# Casein kinase II subunit alpha: design review of a 63-residue minibinder

The target is casein kinase II subunit alpha.

Target sequence: MARVYTNVNESLGPGWYDYERLHIDWNVPDRYEIVRRVGGGKYSEVFEGIDMSNEDTCIIKVLKPVSKKKIKREIKILRNLTGGPNIVSLLDVVRDPLSRTNSLITEYVENVDWKELFPTLTELEIKNYVFQLLKALDFVHSRGVMHRDVKPGNIMYNRQQRKLRLIDWGPGGILPPGHGIPHTSRVTILQGP

Starting design: PEELMRFLRYLRGRPRRVVLRILIDEYRRFLRDARSDDEARAYTRFIRRLERALEDAEDDDDD

Predicted structure:
């Protein structure tokens, strides 16, 4: 956490944190074409794709069957955070009418093997990386969100452009007012100040 | 802080030590600019966690 925030969800109100009531207007998937698989895991398969309307490269995250609550949570987090510094942008949400498969469309992020990248970075490059990560975390915490899975594999870093994007918000959480990491606005007290 | 501590768990050796030093320096700056006693106490506790982690990381490399 870049900084400590208290009472943020009380000030933002229930519309910000109540993702279970989120209504999603799913678009049709015809706009997007899958190019190749670039990753995947327990909850999703991730593809490089093309937005056919403008020929821009994008990421297509095809969600595996999970609870509607988890899908709504990830979409709400991404909608709340899109436009923030160094946060991956959600561009669209689509559902295939035949398979009923849900997909998230995000900005393109280059897939980088962090285990190969990190040992080669200079101290200045690591400082740049850390500062961008802190900016991202500061923003999300200021919006009452926690990523909960901050690891190098979820941080895309383009060394040439010195551009960082924090990805994979599926495990994240939105803290409601009066519910925090035990005890609240009051969180200042629990975080030890 | 918990998210940063989780991130640090994936790092080893020199990258881990460099990240720890950077975080300590940055959080010391946050402490200087703290706008309340609550913020200052939170930053102080986190800095101490980072300092302990750095001490452990330097000891491991010396061994």
């Amino acid at each position: 956490m870049a900084r400590v925030y208290t009472n943020v969800n009380e000030s933002l109100g229930p519309g910000w944190y109540d993702y279970e009531r989120l209504h999603i207007d799913w678009n049709v998937p015809d706009r997007y074409e899958i190019v190749r698989r670039v990753g995947g895991g327990k909850y999703s398969e991730v593809f490089e794709g093309i937005d056919m309307s403008n020929e821009d490269t994008c990421i297509i995250k095809v969600l595996k069957p999970v609870s509607k609550k988890k899908i709504k949570r990830e979409i709400k987090i991404l909608r709340n955070l899109t436009g923030g510094p160094n946060i991956v942008s959600l561009l669209d949400v689509v559902r295939d009418p035949l398979s009923r498969t849900n997909s998230l469309i995000t900005e393109y992020v280059e897939n980088v093997d962090w285990k190969e990248l990190f040992p080669t970075l200079t101290e200045l490059e690591i400082k740049n990386y850390v500062f961008q990560l802190l900016k991202a975390l500061d923003f999300v915490h200021s919006r009452g969100v926690m990523h909960r899975d901050v690891k190098p594999g979820n941080i895309m870093y383009n060394r040439q452009q010195r551009k960082l994007r924090l990805i994979d918000w599926g495990p994240g959480g939105i803290l409601p007012p009066g519910h925090g990491i035990p005890h609240t606005s009051r969180v200042t007290i629990l975080q030890g100040p | 802080p918990e998210e940063l501590m989780r991130f640090l768990r994936y790092l080893r050796g020199r990258p881990r030590r460099v990240v720890l030093r950077i975080l300590i320096d940055e959080y010391r700056r946050f402490l200087r600019d703290a706008r309340s006693d609550d913020e200052a106490r939170a930053y102080t506790r986190f800095i101490r966690r980072l300092e302990r982690a750095l001490e452990d990381a330097e000891d491991d490399d010396d061994d």

Every structure and every outcome described here is computed by a predictive model, and none has been tested in the laboratory.

## The third helix

The first mutant changes arginine 45 to leucine. Arg45 sits on helix 3 of the binder and makes no steady contact with the target in the starting design, which is the first incumbent. The mutant scores level with it, and the incumbent stays. Leu45 does pick up a contact, packing against the target's Leu190. One extra greasy contact at the rim probably adds too little to matter.

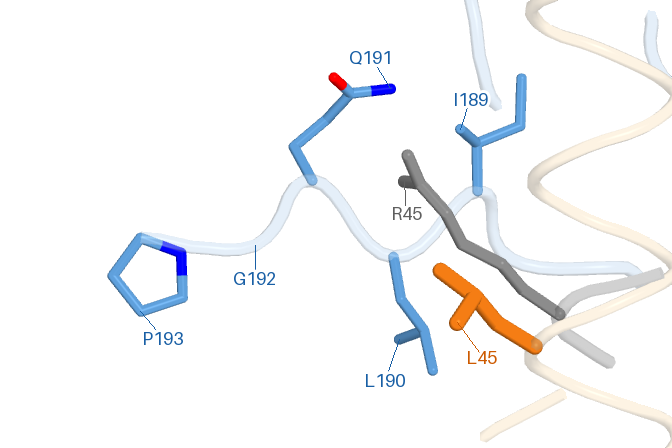
Arginine 45 to leucine, with the old side chain in gray, the new one in orange and target residues, including Leu190, in blue. Only one of the repeated predictions is pictured each time, with dashes for its possible hydrogen bonds; the description keeps to bonds found in a majority of the models.

The next mutant changes aspartate 38 to glutamate, also on helix 3. Asp38 has no steady partner on the target. The prediction barely separates the mutant from the incumbent, which is kept. Glu38 finds no steady partner either. The change keeps the negative charge and only lengthens the side chain, so a neutral result is unsurprising.

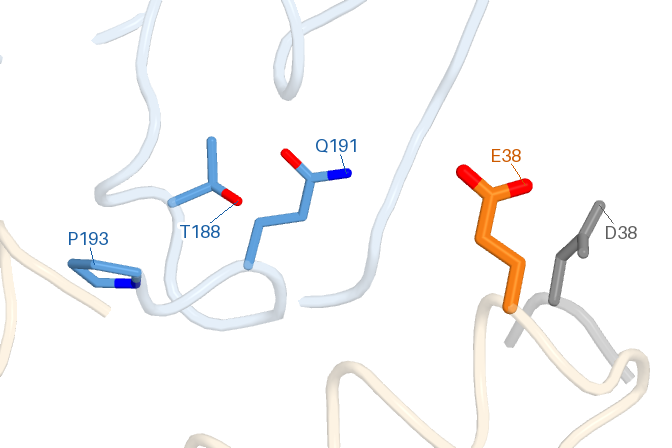
Aspartate 38 to glutamate, shown near the target's Thr188, Gln191 and Pro193.

## Across all three helices

Two changes come together in the next mutant: leucine 4 to lysine and tyrosine 27 to arginine. Leu4, on the binder's helix 1, rests against the target's Leu134 and Leu137. Tyr27, on helix 2, hydrogen-bonds to the backbone of the target's Ala2. The double mutant ranks far lower than the incumbent and is dropped. The model no longer places the binder reliably, so no new contacts can be read. A likely factor is the charge that Lys4 brings to a spot lined by leucines, but the pair can't be separated here, and either change could be responsible.

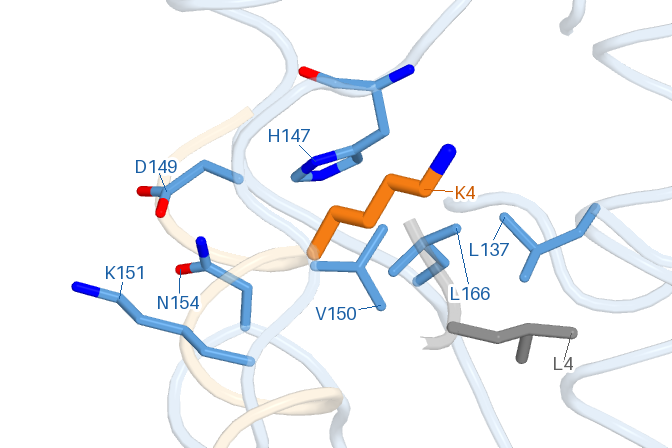
Leucine 4 to lysine, laid onto the earlier design's pose, with target residues including Leu137, His147 and Val150.

Proline 1 to leucine alters the very start of the binder chain, ahead of helix 1. Pro1 makes no steady contact in the incumbent. The mutant comes out behind in the prediction, and the incumbent stays. Leu1 gains only a glancing touch on the target's His141. Nothing in the contacts accounts for the drop.

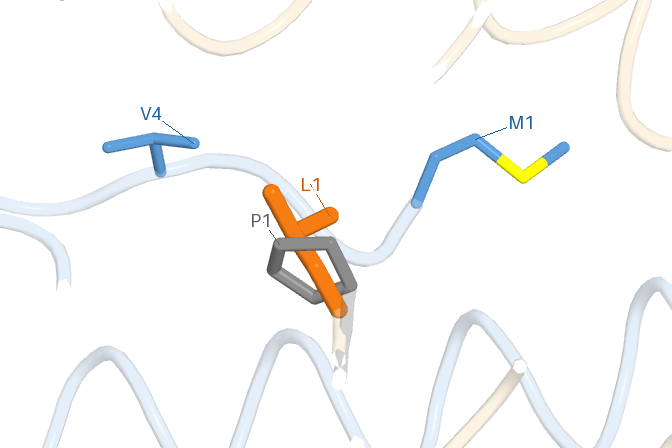
Proline 1 to leucine, shown near the target's Met1 and Val4.

Position 38 on helix 3 comes up again, this time as aspartate 38 to leucine. The old residue still has no steady target contact. The mutant performs about as well in silico as the incumbent, which is retained. Leu38 makes no steady contact. Swapping a charge for a greasy side chain is a much bigger change than aspartate to glutamate, so the similar result suggests that this position lies outside the working interface.

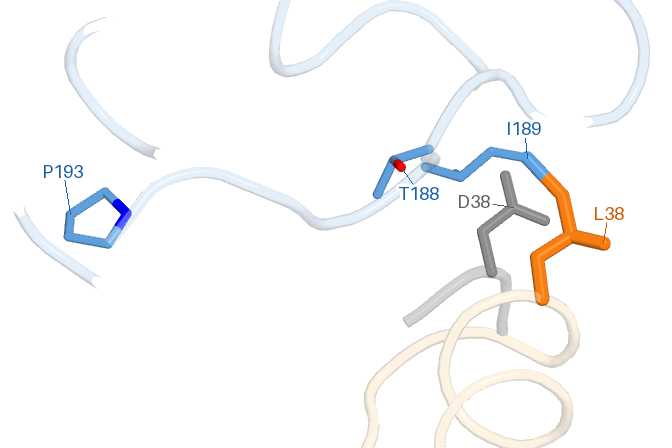
Aspartate 38 to leucine, shown near the target's Thr188, Ile189 and Pro193.

The next mutant pairs phenylalanine 7 to leucine with isoleucine 22 to arginine. Phe7, on helix 1, is surrounded by the target's Tyr129, Leu133, Val150, Lys151, Pro152 and Ile155, and its backbone hydrogen-bonds with the backbone of Val150. Ile22, on helix 2, packs against the target's Ile126, Lys127, Val130 and Phe131. The mutant falls far behind the incumbent and is not carried forward. The binder shifts, Leu7 keeps only Lys151, Pro152 and Ile155, and its backbone bond is gone. Arg22 is left with Val130 alone. Both sites lose greasy contact, which probably explains the fall, though the shares of the two changes remain unknown.

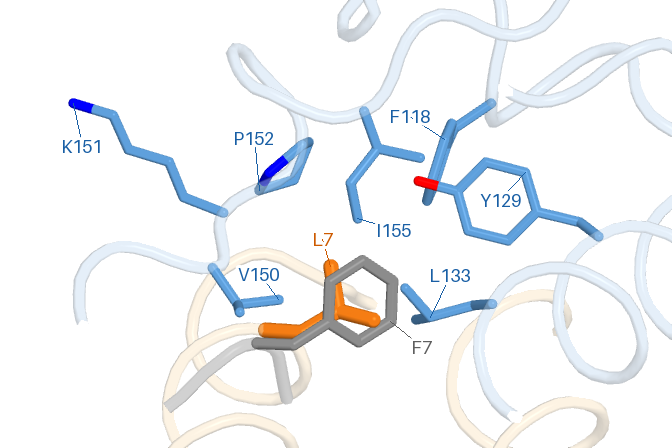
Phenylalanine 7 to leucine, with the target's Phe118, Tyr129, Leu133, Val150, Lys151, Pro152 and Ile155.

Tyrosine 27 to isoleucine tests this helix 2 position by itself. In the incumbent, Tyr27 holds its hydrogen bond to the backbone of the target's Ala2. Computed binding goes down sharply, and the incumbent stays. Ile27 has no steady target contact, the pose moves, and the binder's Arg14 loses its salt bridge with the target's Glu123. Isoleucine has neither the hydroxyl nor the aromatic ring of tyrosine, and one or both may matter here.

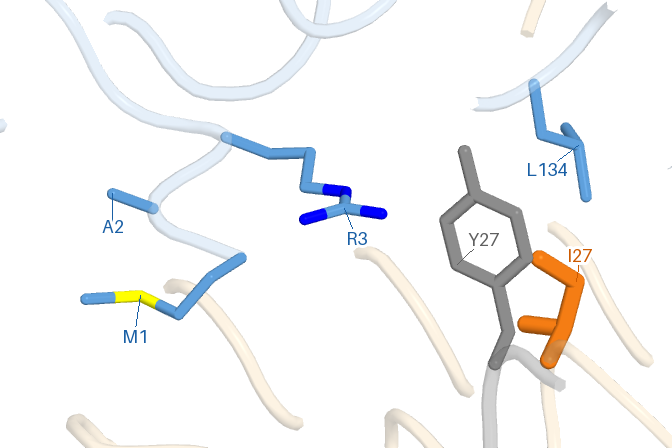
Tyrosine 27 to isoleucine, with the target's Met1, Ala2, Arg3 and Leu134.

## Along the second helix

Two helix 2 changes are made together: valine 18 to isoleucine and phenylalanine 30 to arginine. Val18 packs against the target's Glu123 and Ile126. Phe30, further along the helix, only brushes the target's Ala2 and Arg3. This mutant outperforms the incumbent in silico and replaces it. Ile18 keeps the same two neighbors, while Arg30 forms a salt bridge with the target's Asp138. The pose also shifts, costing Arg14 its salt bridge with Glu123 and Tyr27 its hydrogen bond to Ala2. The new pairing of opposite charges is a plausible source of the gain, but this mutant alone can't assign it. It does show that the Tyr27 hydrogen bond can be lost without a net penalty in the prediction.

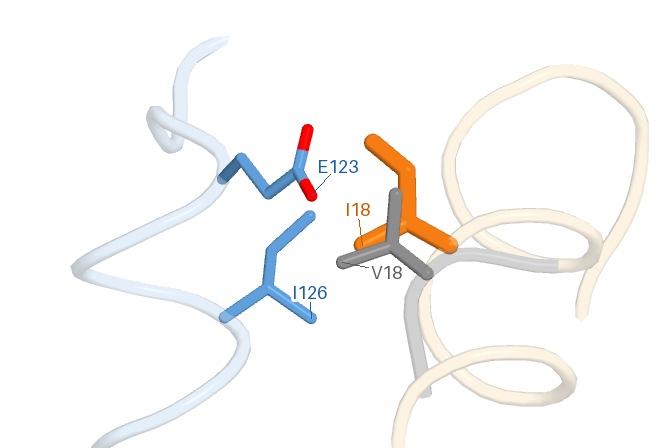
Valine 18 to isoleucine, shown with the target's Glu123 and Ile126.

Isoleucine 18 to valine then reverses one of those changes while leaving Arg30 in place. Ile18 packs against the target's Glu123 and Ile126. The mutant ranks alongside the incumbent, which is kept. Val18 touches the same two residues, although the pose moves somewhat. Either branched greasy side chain appears to serve, which points to Arg30 as the likelier source of the earlier gain.

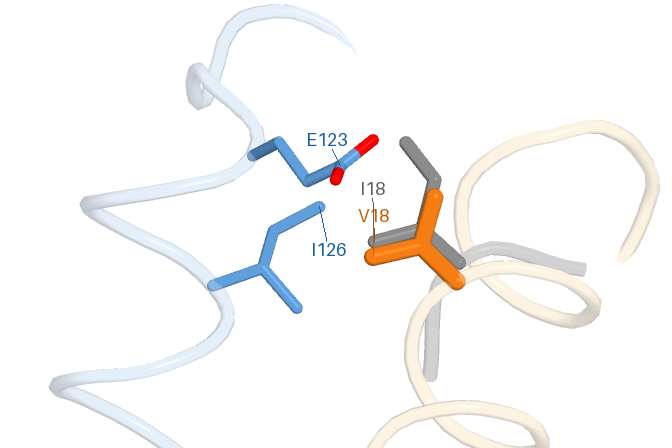
Isoleucine 18 to valine, shown with the target's Glu123 and Ile126.

Proline 15 to valine is a change near the start of helix 2. In the incumbent, Pro15 makes only light contact with the target's Phe118 and Ile126. The mutant ranks higher and becomes the new incumbent. Val15 packs more firmly against those same two residues. The pose shifts too: Arg14 now hydrogen-bonds to the backbone of the target's Leu121, and the binder's Pro1 and Tyr43 both reach the target's Met1. Better greasy packing at position 15 probably contributes, alongside whatever the shift brings.

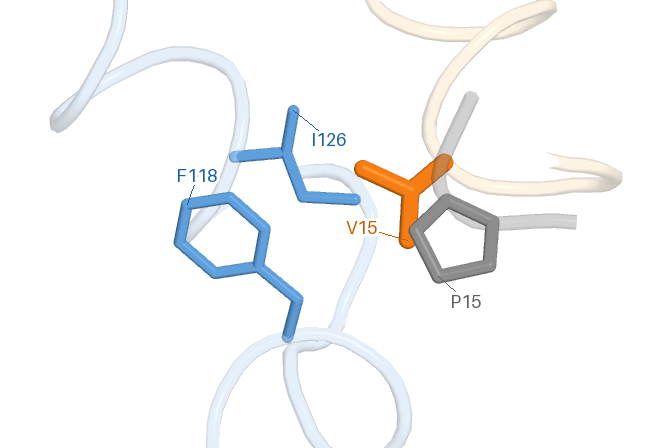
Proline 15 to valine, shown with the target's Phe118 and Ile126.

## Around Phe7 and Ile22

Phenylalanine 7 to tryptophan returns to helix 1. Phe7 still packs among the target's Tyr129, Leu133, Val150, Lys151, Pro152 and Ile155, with its backbone bonded to that of Val150. The prediction puts the mutant level with the incumbent, and no replacement is made. Trp7 keeps all the packing partners and adds Val130, but the backbone bond stays as well. Elsewhere, Tyr43 loses Met1, and the binder's Arg35 comes close to the target's Arg3, a pairing of like charges. The larger aromatic ring seems to fit without earning anything extra.

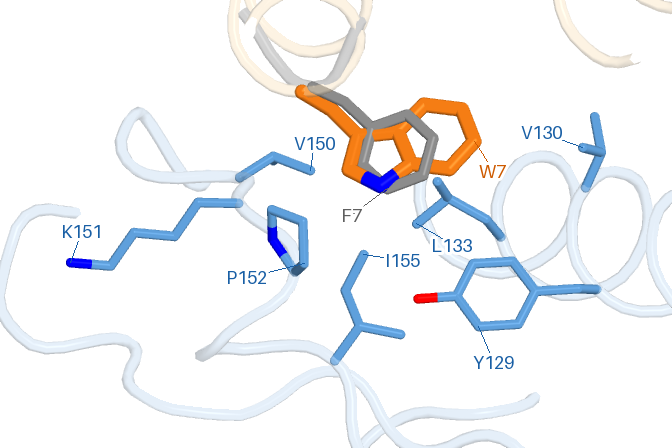
Phenylalanine 7 to tryptophan, with the target's Tyr129, Val130, Leu133, Val150, Lys151, Pro152 and Ile155.

The next mutant combines phenylalanine 7 to lysine with glutamate 39 to serine. Phe7 has the greasy surroundings just described, and Glu39, on helix 3, has no steady target contact. The mutant scores far below the incumbent and is set aside. Lys7 touches the target's Phe118, Tyr129 and Ile155 and hydrogen-bonds to Tyr129, but the backbone bond to Val150 is lost, as is the salt bridge between the binder's Arg6 and the target's Asp149. Ser39 still touches nothing steadily. A charged side chain among mostly greasy neighbors is the likelier cause, though the two changes are not tested apart.

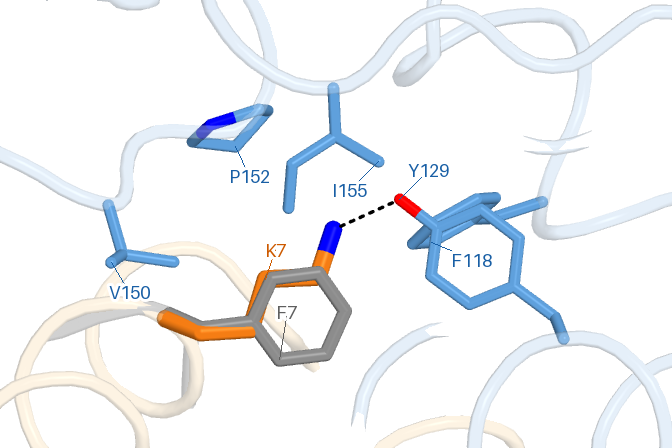
Phenylalanine 7 to lysine, with the old binder laid onto the new pose and the target's Phe118, Tyr129, Val150, Pro152 and Ile155.

Isoleucine 22 to valine trims a helix 2 side chain that packs against the target's Ile126, Lys127, Val130 and Phe131. The result is a near tie, and the incumbent remains. Val22 keeps all of those neighbors except Ile126, while Pro1 and Tyr43 both let go of Met1. The shorter side chain is still greasy, which may be enough at this spot.

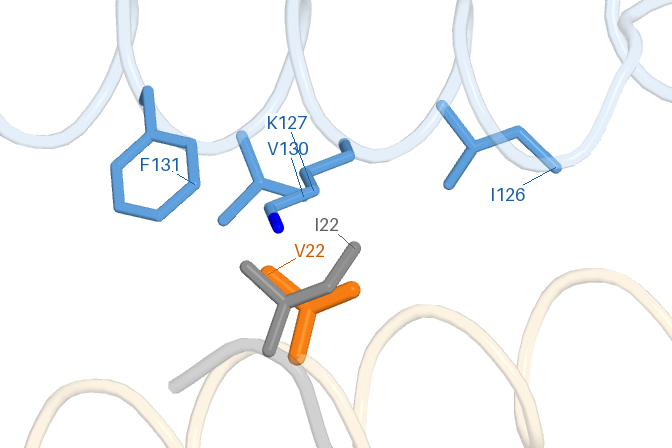
Isoleucine 22 to valine, with the target's Ile126, Lys127, Val130 and Phe131.

## The target's first residues and the binder's outer positions

Arginine 30 to phenylalanine acts on helix 2, where Arg30 forms its salt bridge with the target's Asp138. The mutant underperforms the incumbent in silico, so Arg30 stays. Phe30 packs against the target's Met1 instead, and Pro1 and Tyr43 lose their own contacts with that residue. Losing a charged partner for Asp138 is the likely cost, and the greasy contact with Met1 doesn't make up for it.

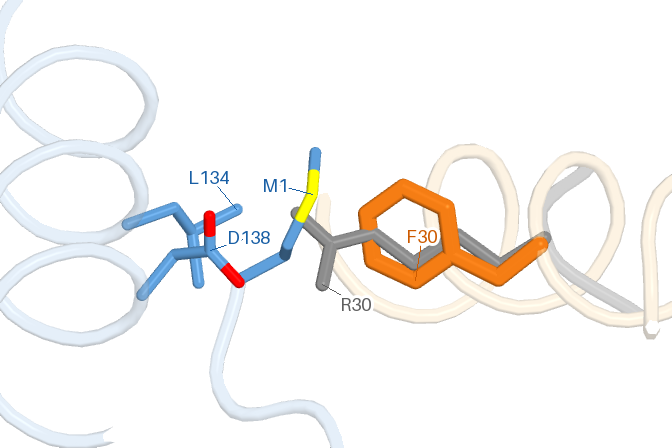
Arginine 30 to phenylalanine, with the target's Met1, Leu134 and Asp138.

Aspartate 38 to threonine is another change at this helix 3 position. In the current incumbent, Asp38 just grazes the target's Arg3. The outcome is essentially unchanged, and the incumbent is kept. Thr38 has no steady contact. Removing the negative charge costs nothing visible, so the graze with Arg3 probably carries little weight.

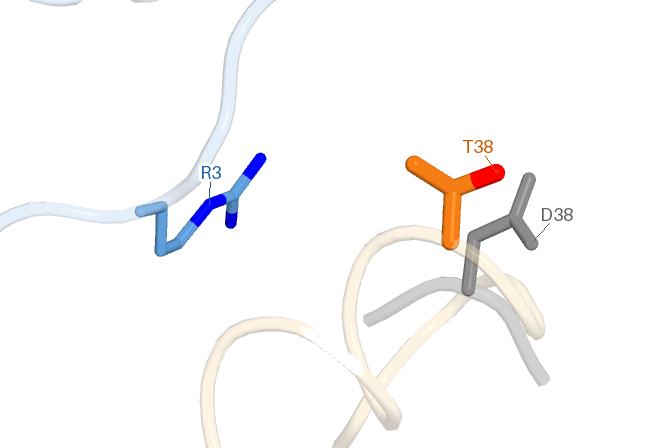
Aspartate 38 to threonine, shown near the target's Arg3.

Glutamate 2 to aspartate and leucine 11 to isoleucine are made together. Glu2, at the start of helix 1, has no steady target contact. Leu11, in the loop after that helix, packs against the target's Phe118. The mutant matches the incumbent closely and doesn't displace it. Asp2 remains without a partner, Ile11 still packs against Phe118, and Tyr43 loses Met1. Both changes preserve the character of the side chain, charge in one case and greasiness in the other, which fits a flat result.

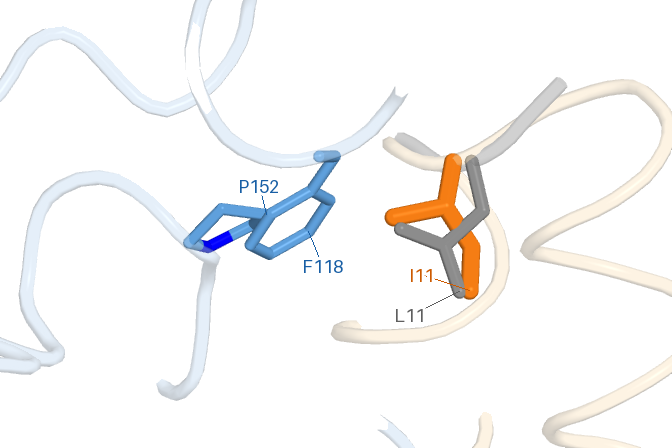
Leucine 11 to isoleucine, shown with the target's Phe118 and Pro152.

Tyrosine 43 to serine removes an aromatic side chain from helix 3, where Tyr43 packs against the target's Met1. The mutant holds even with the incumbent, which stays. Ser43 makes no steady contact, and Pro1 also loses its hold on Met1. That packing appears to be dispensable in the prediction.

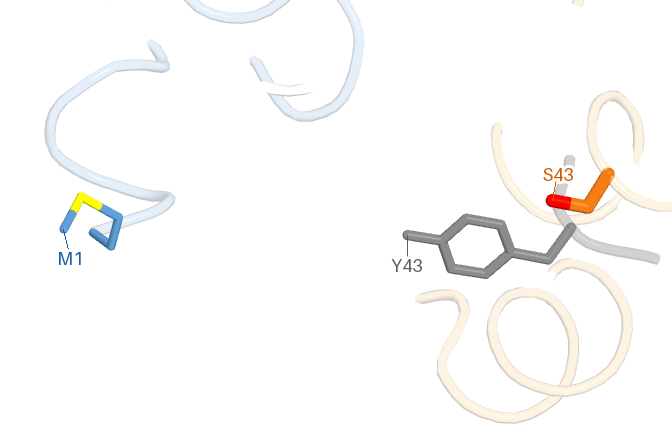
Tyrosine 43 to serine, shown with the target's Met1.

Glutamate 39 to lysine reverses the charge at a helix 3 position with no steady target contact. There is no meaningful change in rank, and the incumbent stands. Lys39 also lacks a steady partner, while Pro1 and Tyr43 drop their contacts with Met1. With no target residue engaged before or after, the charge at position 39 seems to matter little.

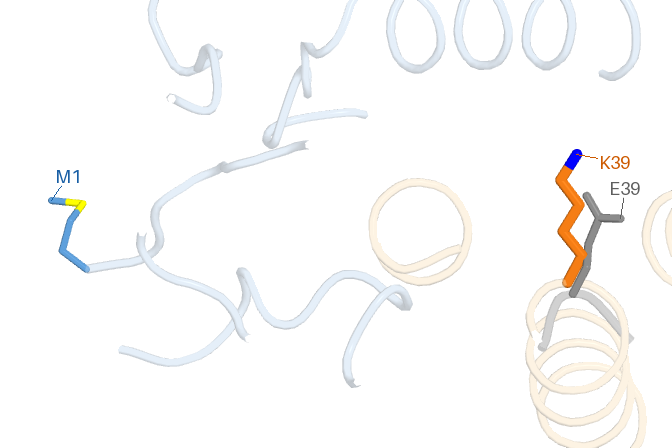
Glutamate 39 to lysine, shown near the target's Met1.

## The best design overall

The overall best is the proline 15 to valine mutant, which also carries valine 18 to isoleucine and phenylalanine 30 to arginine. It ranks far above the starting design, and its predicted interface is confident.

Final design: PEELMRFLRYLRGRVRRIVLRILIDEYRRRLRDARSDDEARAYTRFIRRLERALEDAEDDDDD

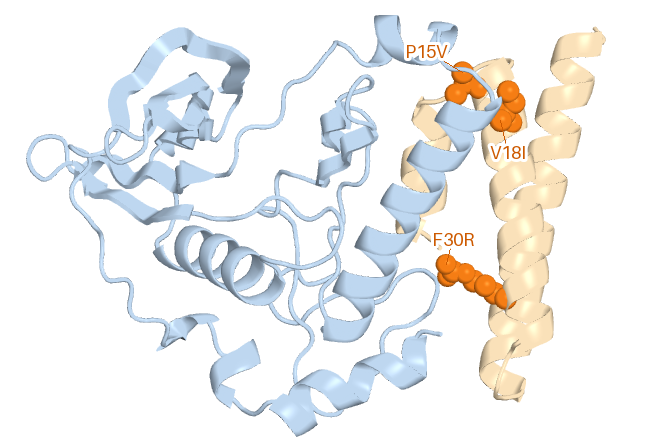
The whole final complex, with the target in pale blue, the binder in pale orange and the side chains that differ from the start as orange spheres.

## What this target wants from a binder

The predictions favor a greasy face built from the binder's first two helices. Position 7 is at its center, among the target's Tyr129, Leu133, Val150, Pro152 and Ile155. It appears to want a large aromatic side chain: phenylalanine and tryptophan rank alike, while the mutants with leucine or lysine there fall far behind, each with a second change that clouds the comparison.

Position 22 faces Val130 and Phe131 and accepts isoleucine or valine. Arginine is best avoided there, though it was tried only alongside a change at position 7. Position 4, against Leu134 and Leu137, probably wants to stay greasy, but its lysine was tried only with a change at position 27. At position 18, valine and isoleucine serve equally well beside Glu123 and Ile126. At position 15, valine is favored over proline, with firmer packing on Phe118 and Ile126. Position 11 takes leucine or isoleucine against Phe118.

Charge helps where the target offers a partner. Arginine at position 30 can meet Asp138, and the prediction favors it over phenylalanine in both directions of that swap, although the first came with a change at position 18.

Tyrosine is worth keeping at position 27. Isoleucine alone there is heavily penalized, yet the hydrogen bond to Ala2 can disappear without harm. In the final model Tyr27 packs on Met1, so its value isn't fully explained. Proline 1 is also safer left alone, for reasons the contacts don't reveal.

Positions 38, 39, 43 and 45 on helix 3 are tolerant in the single changes tried. They offer room to adjust other properties of the binder, but little predicted gain at the interface. Contacts with the target's Met1 come and go without a consistent effect on rank, so they make a poor goal in themselves.